Interviewer: The site's most distinctive residue is a tryptophan, set in a strand between a threonine and an aspartate. It belongs to our target, a copper amine oxidase-like N-terminal domain-containing protein from a bioreactor metagenome.

The target sequence, possibly a single domain, is: MLKRKIIITIGATTMTAGTDTVTLDAPAYINADSYTMLPVRAIAESFGATVTWDAASKTVTVLSGQRIISMTIGSKTMYINGTPVAMNTAAAITSDRTFLPVRDLANALGISAINWTEASGTVTLN

The starting 66-residue minibinder is: DFNPFIEFFEENKNTLSPQQLYLEGFKLKQEEYAEAEKEGEEAVERVTDDFKDFHELFQEFLQEQQ

Structure prediction before any mutation:
């Protein structure tokens, strides 16, 4: 139904979501600590999630099926259905878009398969 | 003392899905915040604090559903 294969390459201005090509406002990147950072809204919406942003609290909330995920910029803790989950690097804003490390974003969205292709810098999410 | 987001939550938690509860609560917050901006900083702080309380209650509610 909303199972989609996401293919996203570091630095690229588009990604693939199933058979769709999605334009990215900000590309995936590798941060100073060597974590691969993925754009939260683009990935989440490709799975049919709804994303809200609260500027006063700097909090992004993702509504995906039975999951309600919240993350505050600068925090290393996100919440999945109210349960705190520790992250190795904080949720970040880059180019006015929210980013999370690939493994934490996959955990938040219930994505079970992550593949990294070193030659092209490409993440595949299933 | 009276929190409109908590009142909304209590009135609707048995009829709306958790996703609808949050989205409608957030829409209410946007409306209250827009009005509060016209009134001043104290009103804005009140709406912000009231919605923070709603968010915390909602997270506890989600945990209890598990």

What kind of evidence do we have?

Designer: Every structure and outcome here is computed, not measured in an assay. Each round compares a mutation in the binder with the baseline, the best design so far. The starting binder has no reliable predicted position on the target.

Interviewer: We begin with phenylalanine 26 to lysine, in the binder's second helix. What happens?

Designer: Without a settled pose, Phe26 has no contacts to describe. The mutation is predicted to be harmful and is dropped. The variant is also unplaced, so the cause is unclear.

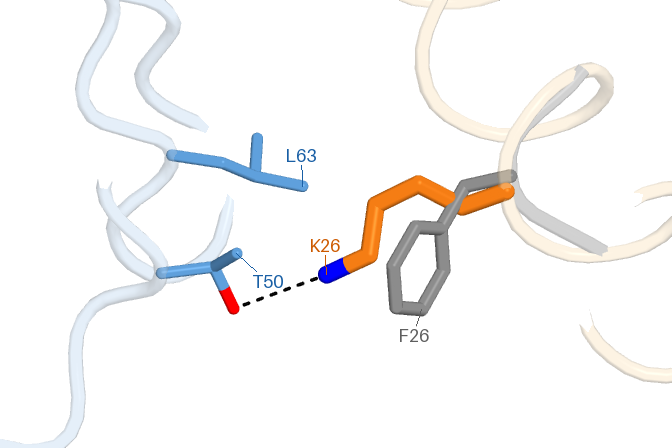
Phenylalanine 26 to lysine near target Thr50 and Leu63, with the old binder overlaid on the new pose, the old side chain gray, the new one orange and target residues blue. In every panel, a dashed line is a polar contact in that particular model; the text goes by what most predictions agree on, which may be fewer bonds.

Interviewer: What about glutamate 60 to lysine, in the third helix?

Designer: This reverses the charge of a residue with no known partner. The modelled interaction gets weaker, so Glu60 stays. No dependable pose emerges to explain it.

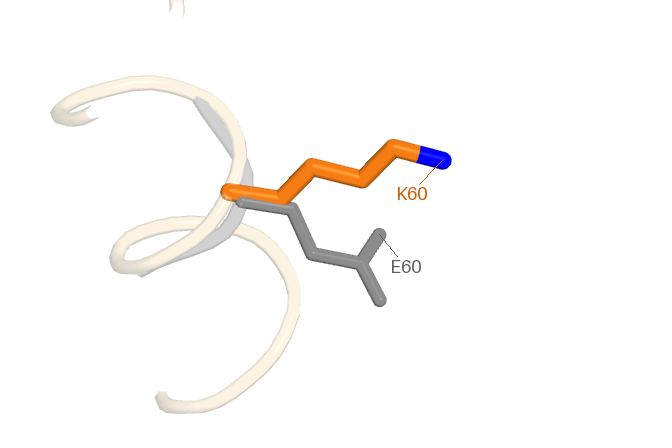
Glutamate 60 to lysine, with the old binder overlaid on the new pose and no target residue close enough to draw.

Interviewer: And aspartate 49 to glutamate, in the same helix?

Designer: Asp49, whose contacts are likewise unknown, gains a carbon and keeps its charge. That is expected to hurt, and it is discarded. The binder's position remains uncertain.

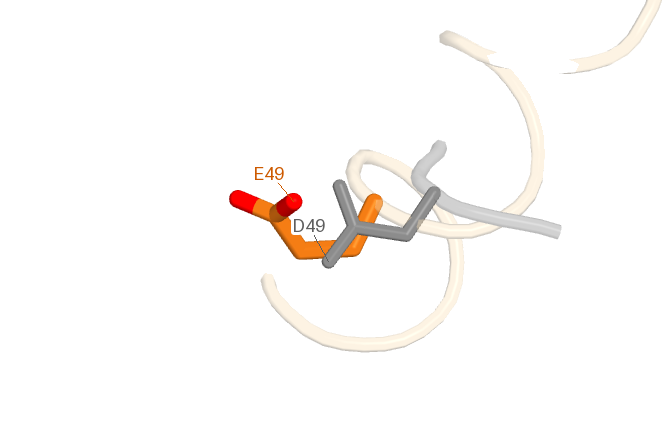
Aspartate 49 to glutamate, with the old binder overlaid on the new pose and no target residue in range.

Interviewer: How does leucine 23 to phenylalanine fare?

Designer: Leu23, in the second helix, has no established contacts either. The larger aromatic side chain is predicted to destabilize the complex, again without a trustworthy pose. The starting design remains the baseline.

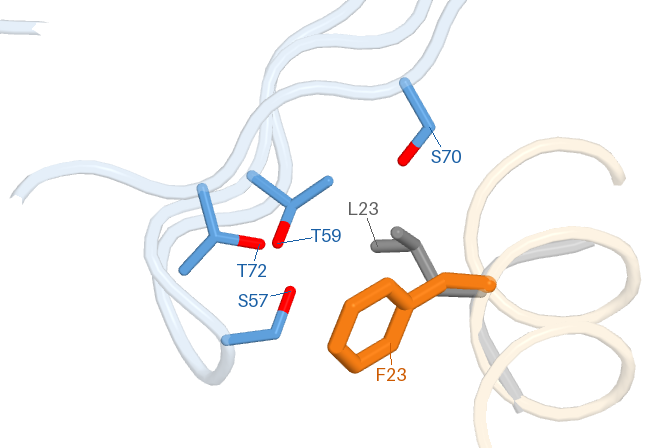
Leucine 23 to phenylalanine near target Ser57, Thr59, Ser70 and Thr72, with the old binder overlaid on the new pose.

Interviewer: What does glutamate 32 to leucine do?

Designer: It makes a charged position in the second helix hydrophobic; Glu32 has no assignable partner. The mutation is predicted to be helpful and enters the baseline. The binder now has a credible pose, yet Leu32 makes no consistent contact with the target. The benefit may be indirect, perhaps because leucine favors a helix or steadies the binder's own packing.

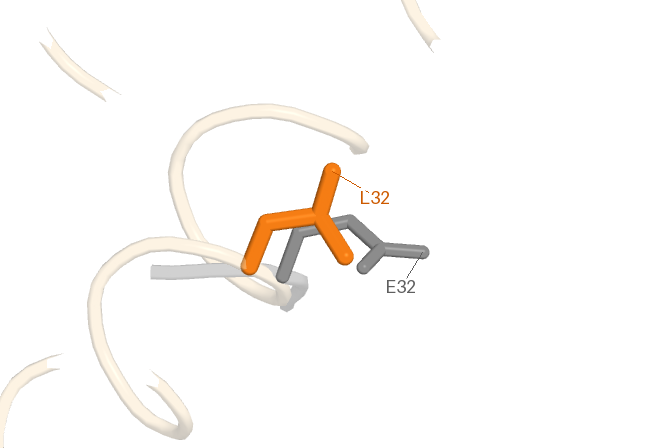
Glutamate 32 to leucine, with no target residue near enough to show.

Interviewer: How does phenylalanine 26 to lysine behave on this baseline?

Designer: Phe26 now rests against target Thr52, Trp53 and Asp54, the stretch of strand around that tryptophan. With lysine, the modelled interaction gets much weaker, so the ring stays. The variant has no reliable pose. Lysine could in principle pair with Asp54, but a flexible, charged chain is probably a poor substitute for a flat ring lying on a strand.

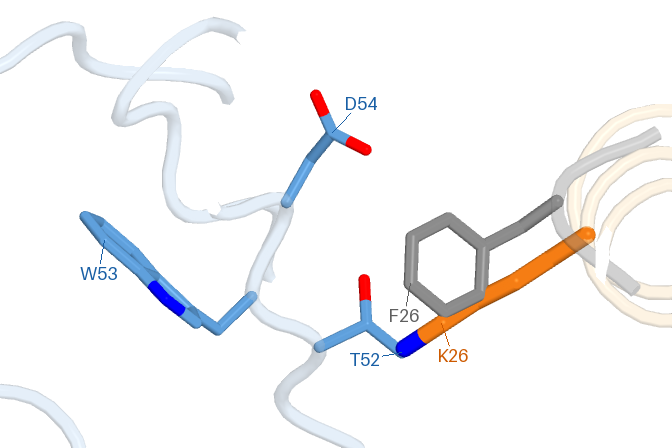
Phenylalanine 26 to lysine beside target Thr52, Trp53 and Asp54.

Interviewer: What about glutamine 63 to glutamate, late in the third helix?

Designer: The binder's Gln63 lies against Gly82 in a target loop. The mutation is predicted to be very harmful and is rejected. The pose becomes uncertain. The two side chains have nearly the same shape, so the likely problem is the negative charge, or the loss of the amide's hydrogen-bond donor, beside the loop backbone.

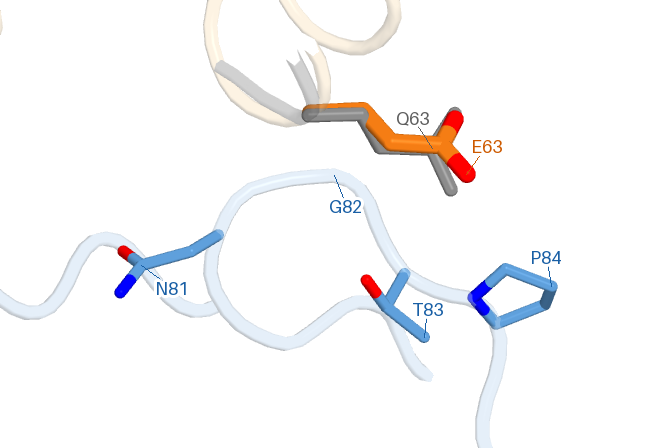
Glutamine 63 to glutamate beside target Asn81, Gly82, Thr83 and Pro84.

Interviewer: And leucine 23 to asparagine?

Designer: The binder's Leu23 touches target Leu63, a hydrophobic side chain on a strand. Asparagine is expected to hurt badly, so leucine remains. The binder no longer settles in place, plausibly because a short polar amide covers that greasy patch poorly.

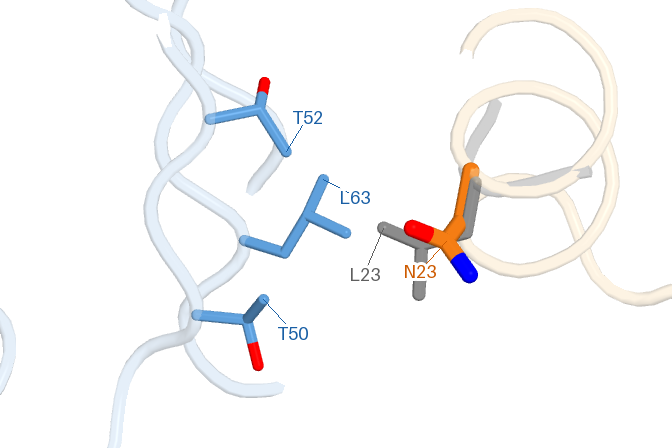
Leucine 23 to asparagine near target Thr50, Thr52 and Leu63, with the variant overlaid on the earlier pose.

Interviewer: Phenylalanine 26 to arginine?

Designer: This replaces the ring on target Thr52, Trp53 and Asp54. It is predicted to destabilize the complex and is not kept. No convincing pose survives. Arginine has a flat end, but its charge and flexibility presumably suit this spot less well.

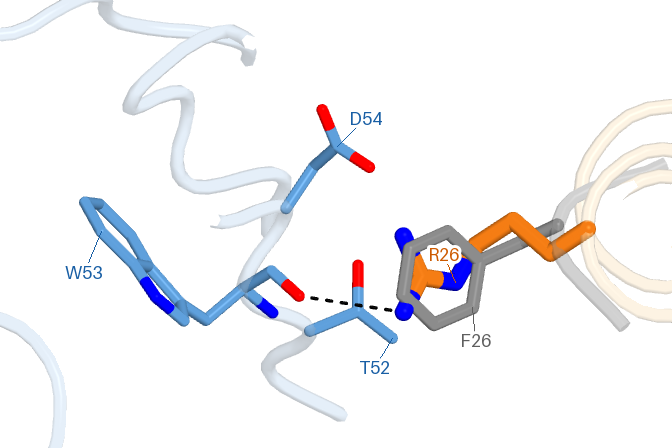
Phenylalanine 26 to arginine beside target Thr52, Trp53 and Asp54.

Interviewer: What comes of phenylalanine 61 to tyrosine?

Designer: The binder's Phe61, in the third helix, has no regular contact with the target. Adding a hydroxyl is predicted to stabilize the complex, and Tyr61 joins Leu32 in the baseline. Tyrosine finds no lasting target partner either, so the contacts leave this gain unexplained.

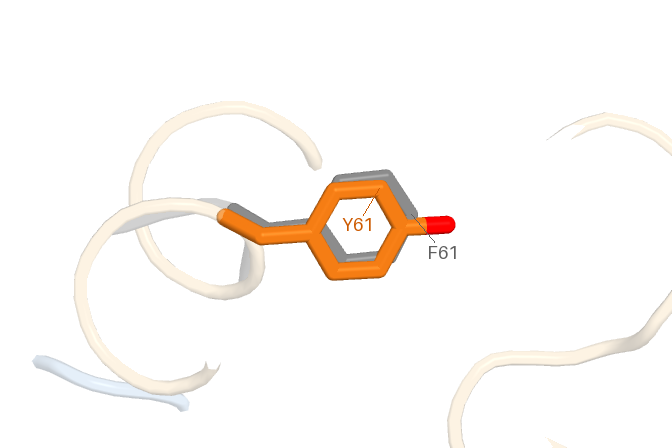
Phenylalanine 61 to tyrosine, with no target residue close enough to draw.

Interviewer: With Tyr61 present, what does phenylalanine 26 to lysine do?

Designer: Phe26 still sits on target Thr52, Trp53 and Asp54. Lysine is again predicted to be very harmful and is dropped. The pose is lost, suggesting that the binder depends on this ring as much as before.

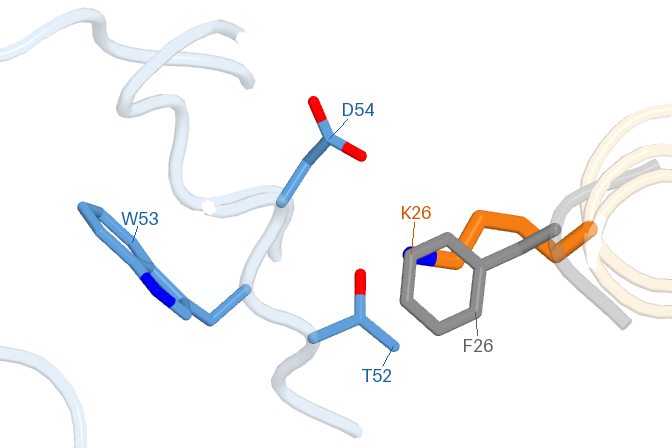
Phenylalanine 26 to lysine, shown with target Thr52, Trp53 and Asp54.

Interviewer: How about phenylalanine 58 to histidine?

Designer: Phe58 reaches from the third helix to Ile68 on a target strand. The modelled interaction gets far weaker, and the baseline is unchanged. The variant cannot be placed with confidence. Histidine is aromatic too, but smaller and more polar, so hydrophobic bulk seems to be what the isoleucine needs.

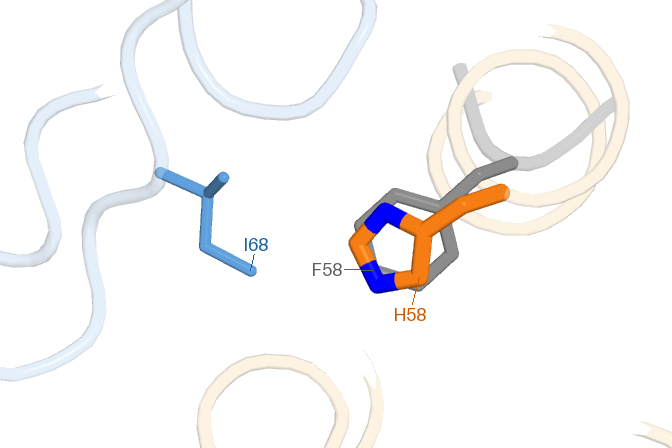
Phenylalanine 58 to histidine beside target Ile68.

Interviewer: And phenylalanine 26 to glycine?

Designer: That removes the whole side chain touching target Thr52, Trp53 and Asp54. It is expected to hurt greatly and is discarded. The pose is no longer dependable. Glycine offers almost nothing to pack with and may also loosen the helix. Since it carries no charge, charge alone cannot explain this position's sensitivity.

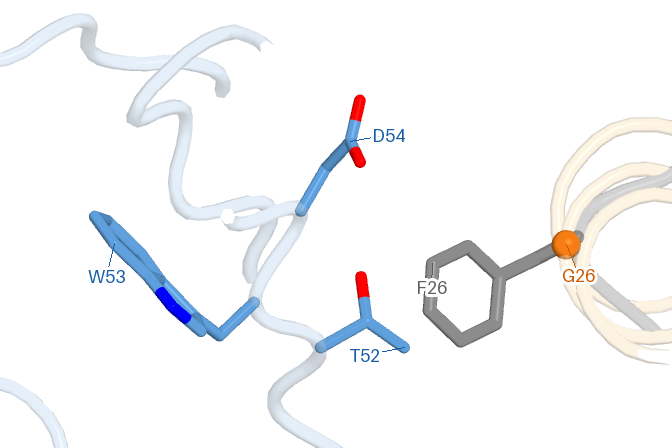
Glycine in place of phenylalanine 26 near target Thr52, Trp53 and Asp54, with the variant overlaid on the earlier pose.

Interviewer: What happens with threonine 48 to asparagine?

Designer: Thr48, in the third helix, touches Ala56 in a target loop. The modelled interaction gets stronger, so Asn48 is carried forward. It keeps the Ala56 contact, while the binder's Phe51 now meets target Asp54. Removing threonine's branch near the backbone may let the helix sit a little differently.

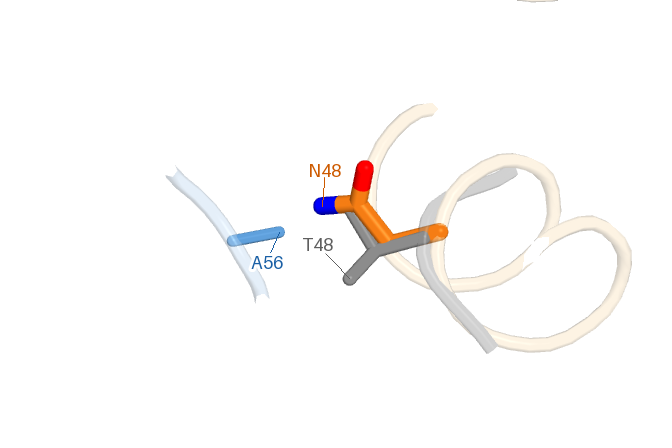
Threonine 48 to asparagine beside target Ala56.

Interviewer: What about phenylalanine 26 to leucine?

Designer: In this baseline Phe26 contacts target Thr52 and Trp53. Leucine is predicted to destabilize the complex severely, so phenylalanine stays. The binder loses its defined position. Leucine is hydrophobic and comfortable in helices, so taken with lysine, arginine and glycine, this points to the ring's size and flat shape.

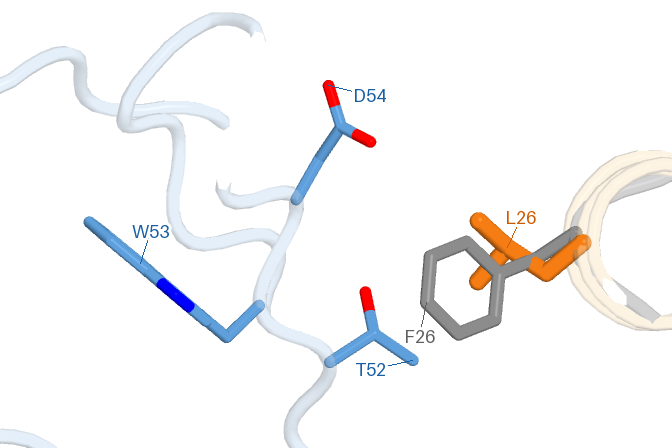
Phenylalanine 26 to leucine near target Thr52, Trp53 and Asp54, with the variant overlaid on the earlier pose.

Interviewer: How does aspartate 49 to glutamate fare in this setting?

Designer: Asp49 makes no persistent target contact. The mutation is predicted to be harmless but brings no real gain, so it is not adopted. Glu49 also stays clear of the target, and the binder's Gln59 loses touch with target Gly82 at no evident cost. The same mutation is expected to hurt the starting design, so background matters.

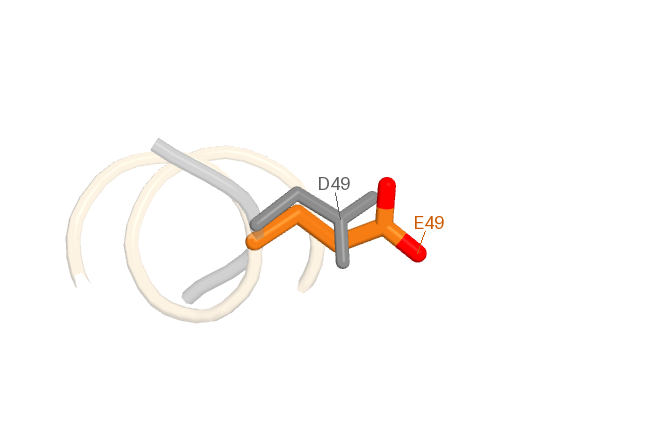
Aspartate 49 to glutamate, with no target residue in range.

Interviewer: And histidine 55 to phenylalanine?

Designer: His55, in the third helix, hydrogen-bonds to Ser70 on a target strand. The mutation is expected to help and becomes part of the baseline. Phe55 packs against Ser70, and the binder's Gln59 now hydrogen-bonds to that serine, while Phe51 leaves target Asp54. The likely advantage is added nonpolar packing without depriving the serine of a polar partner.

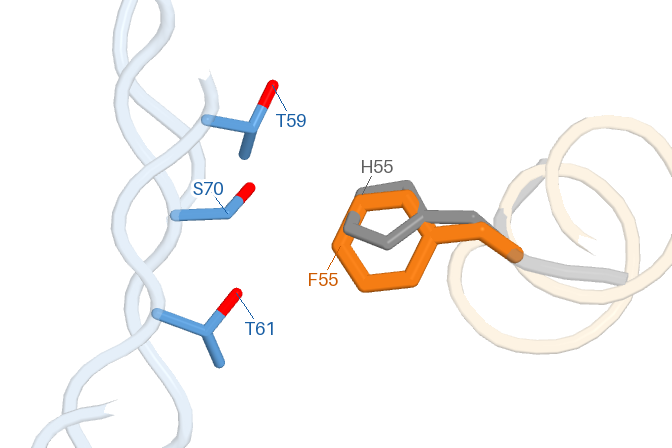
Histidine 55 to phenylalanine beside target Thr59, Thr61 and Ser70.

Interviewer: Which design comes out best overall?

Designer: The one combining Leu32, Asn48, Phe55 and Tyr61. Its modelled interaction is far stronger than the starting design's, and its predicted interface is confident.

Its sequence is: DFNPFIEFFEENKNTLSPQQLYLEGFKLKQELYAEAEKEGEEAVERVNDDFKDFFELFQEYLQEQQ

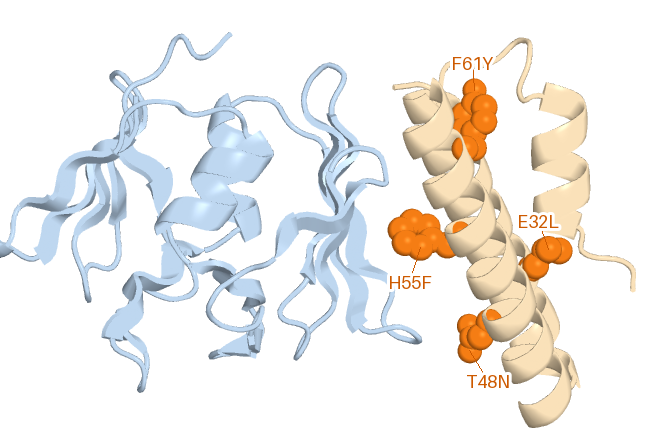
The final complex, with the target pale blue, the binder pale orange and side chains that differ from the start as orange spheres.

Interviewer: So what does this target want from a binder?

Designer: The predictions favor two helices laid across its strands, with hydrophobic packing flanked by polar contacts. On the second helix, they favor phenylalanine at 26 against target Thr52, Trp53 and Asp54, and leucine at 23 against target Leu63. The binder's Tyr22 hydrogen-bonds to target Thr52 and lies on Thr61 and Leu63. Binder Gln19 touches target Ile68 and hydrogen-bonds to the Gly65 backbone, and binder Lys29 forms a salt bridge with target Asp54.

On the third helix, they favor phenylalanines at 58 and 55, on target Ile68 and Ser70 respectively, and asparagine at 48 by target Ala56. Binder Gln59 supplies the hydrogen bond to Ser70, and binder Leu62 covers target Ile68 and Asn81. The binder's neutral Gln63 rests on target Gly82 and makes a backbone hydrogen bond with Asn81, which the binder's Gln66 also touches. Binder positions 19, 22, 29, 59, 62 and 66 are never mutated, so their roles rest on the modelled structure alone.

Away from the interface, the predictions prefer Leu32 and Tyr61 in the binder. They argue against charged or smaller side chains at its position 26, small polar ones at 23 and 58, and a negative charge at 63.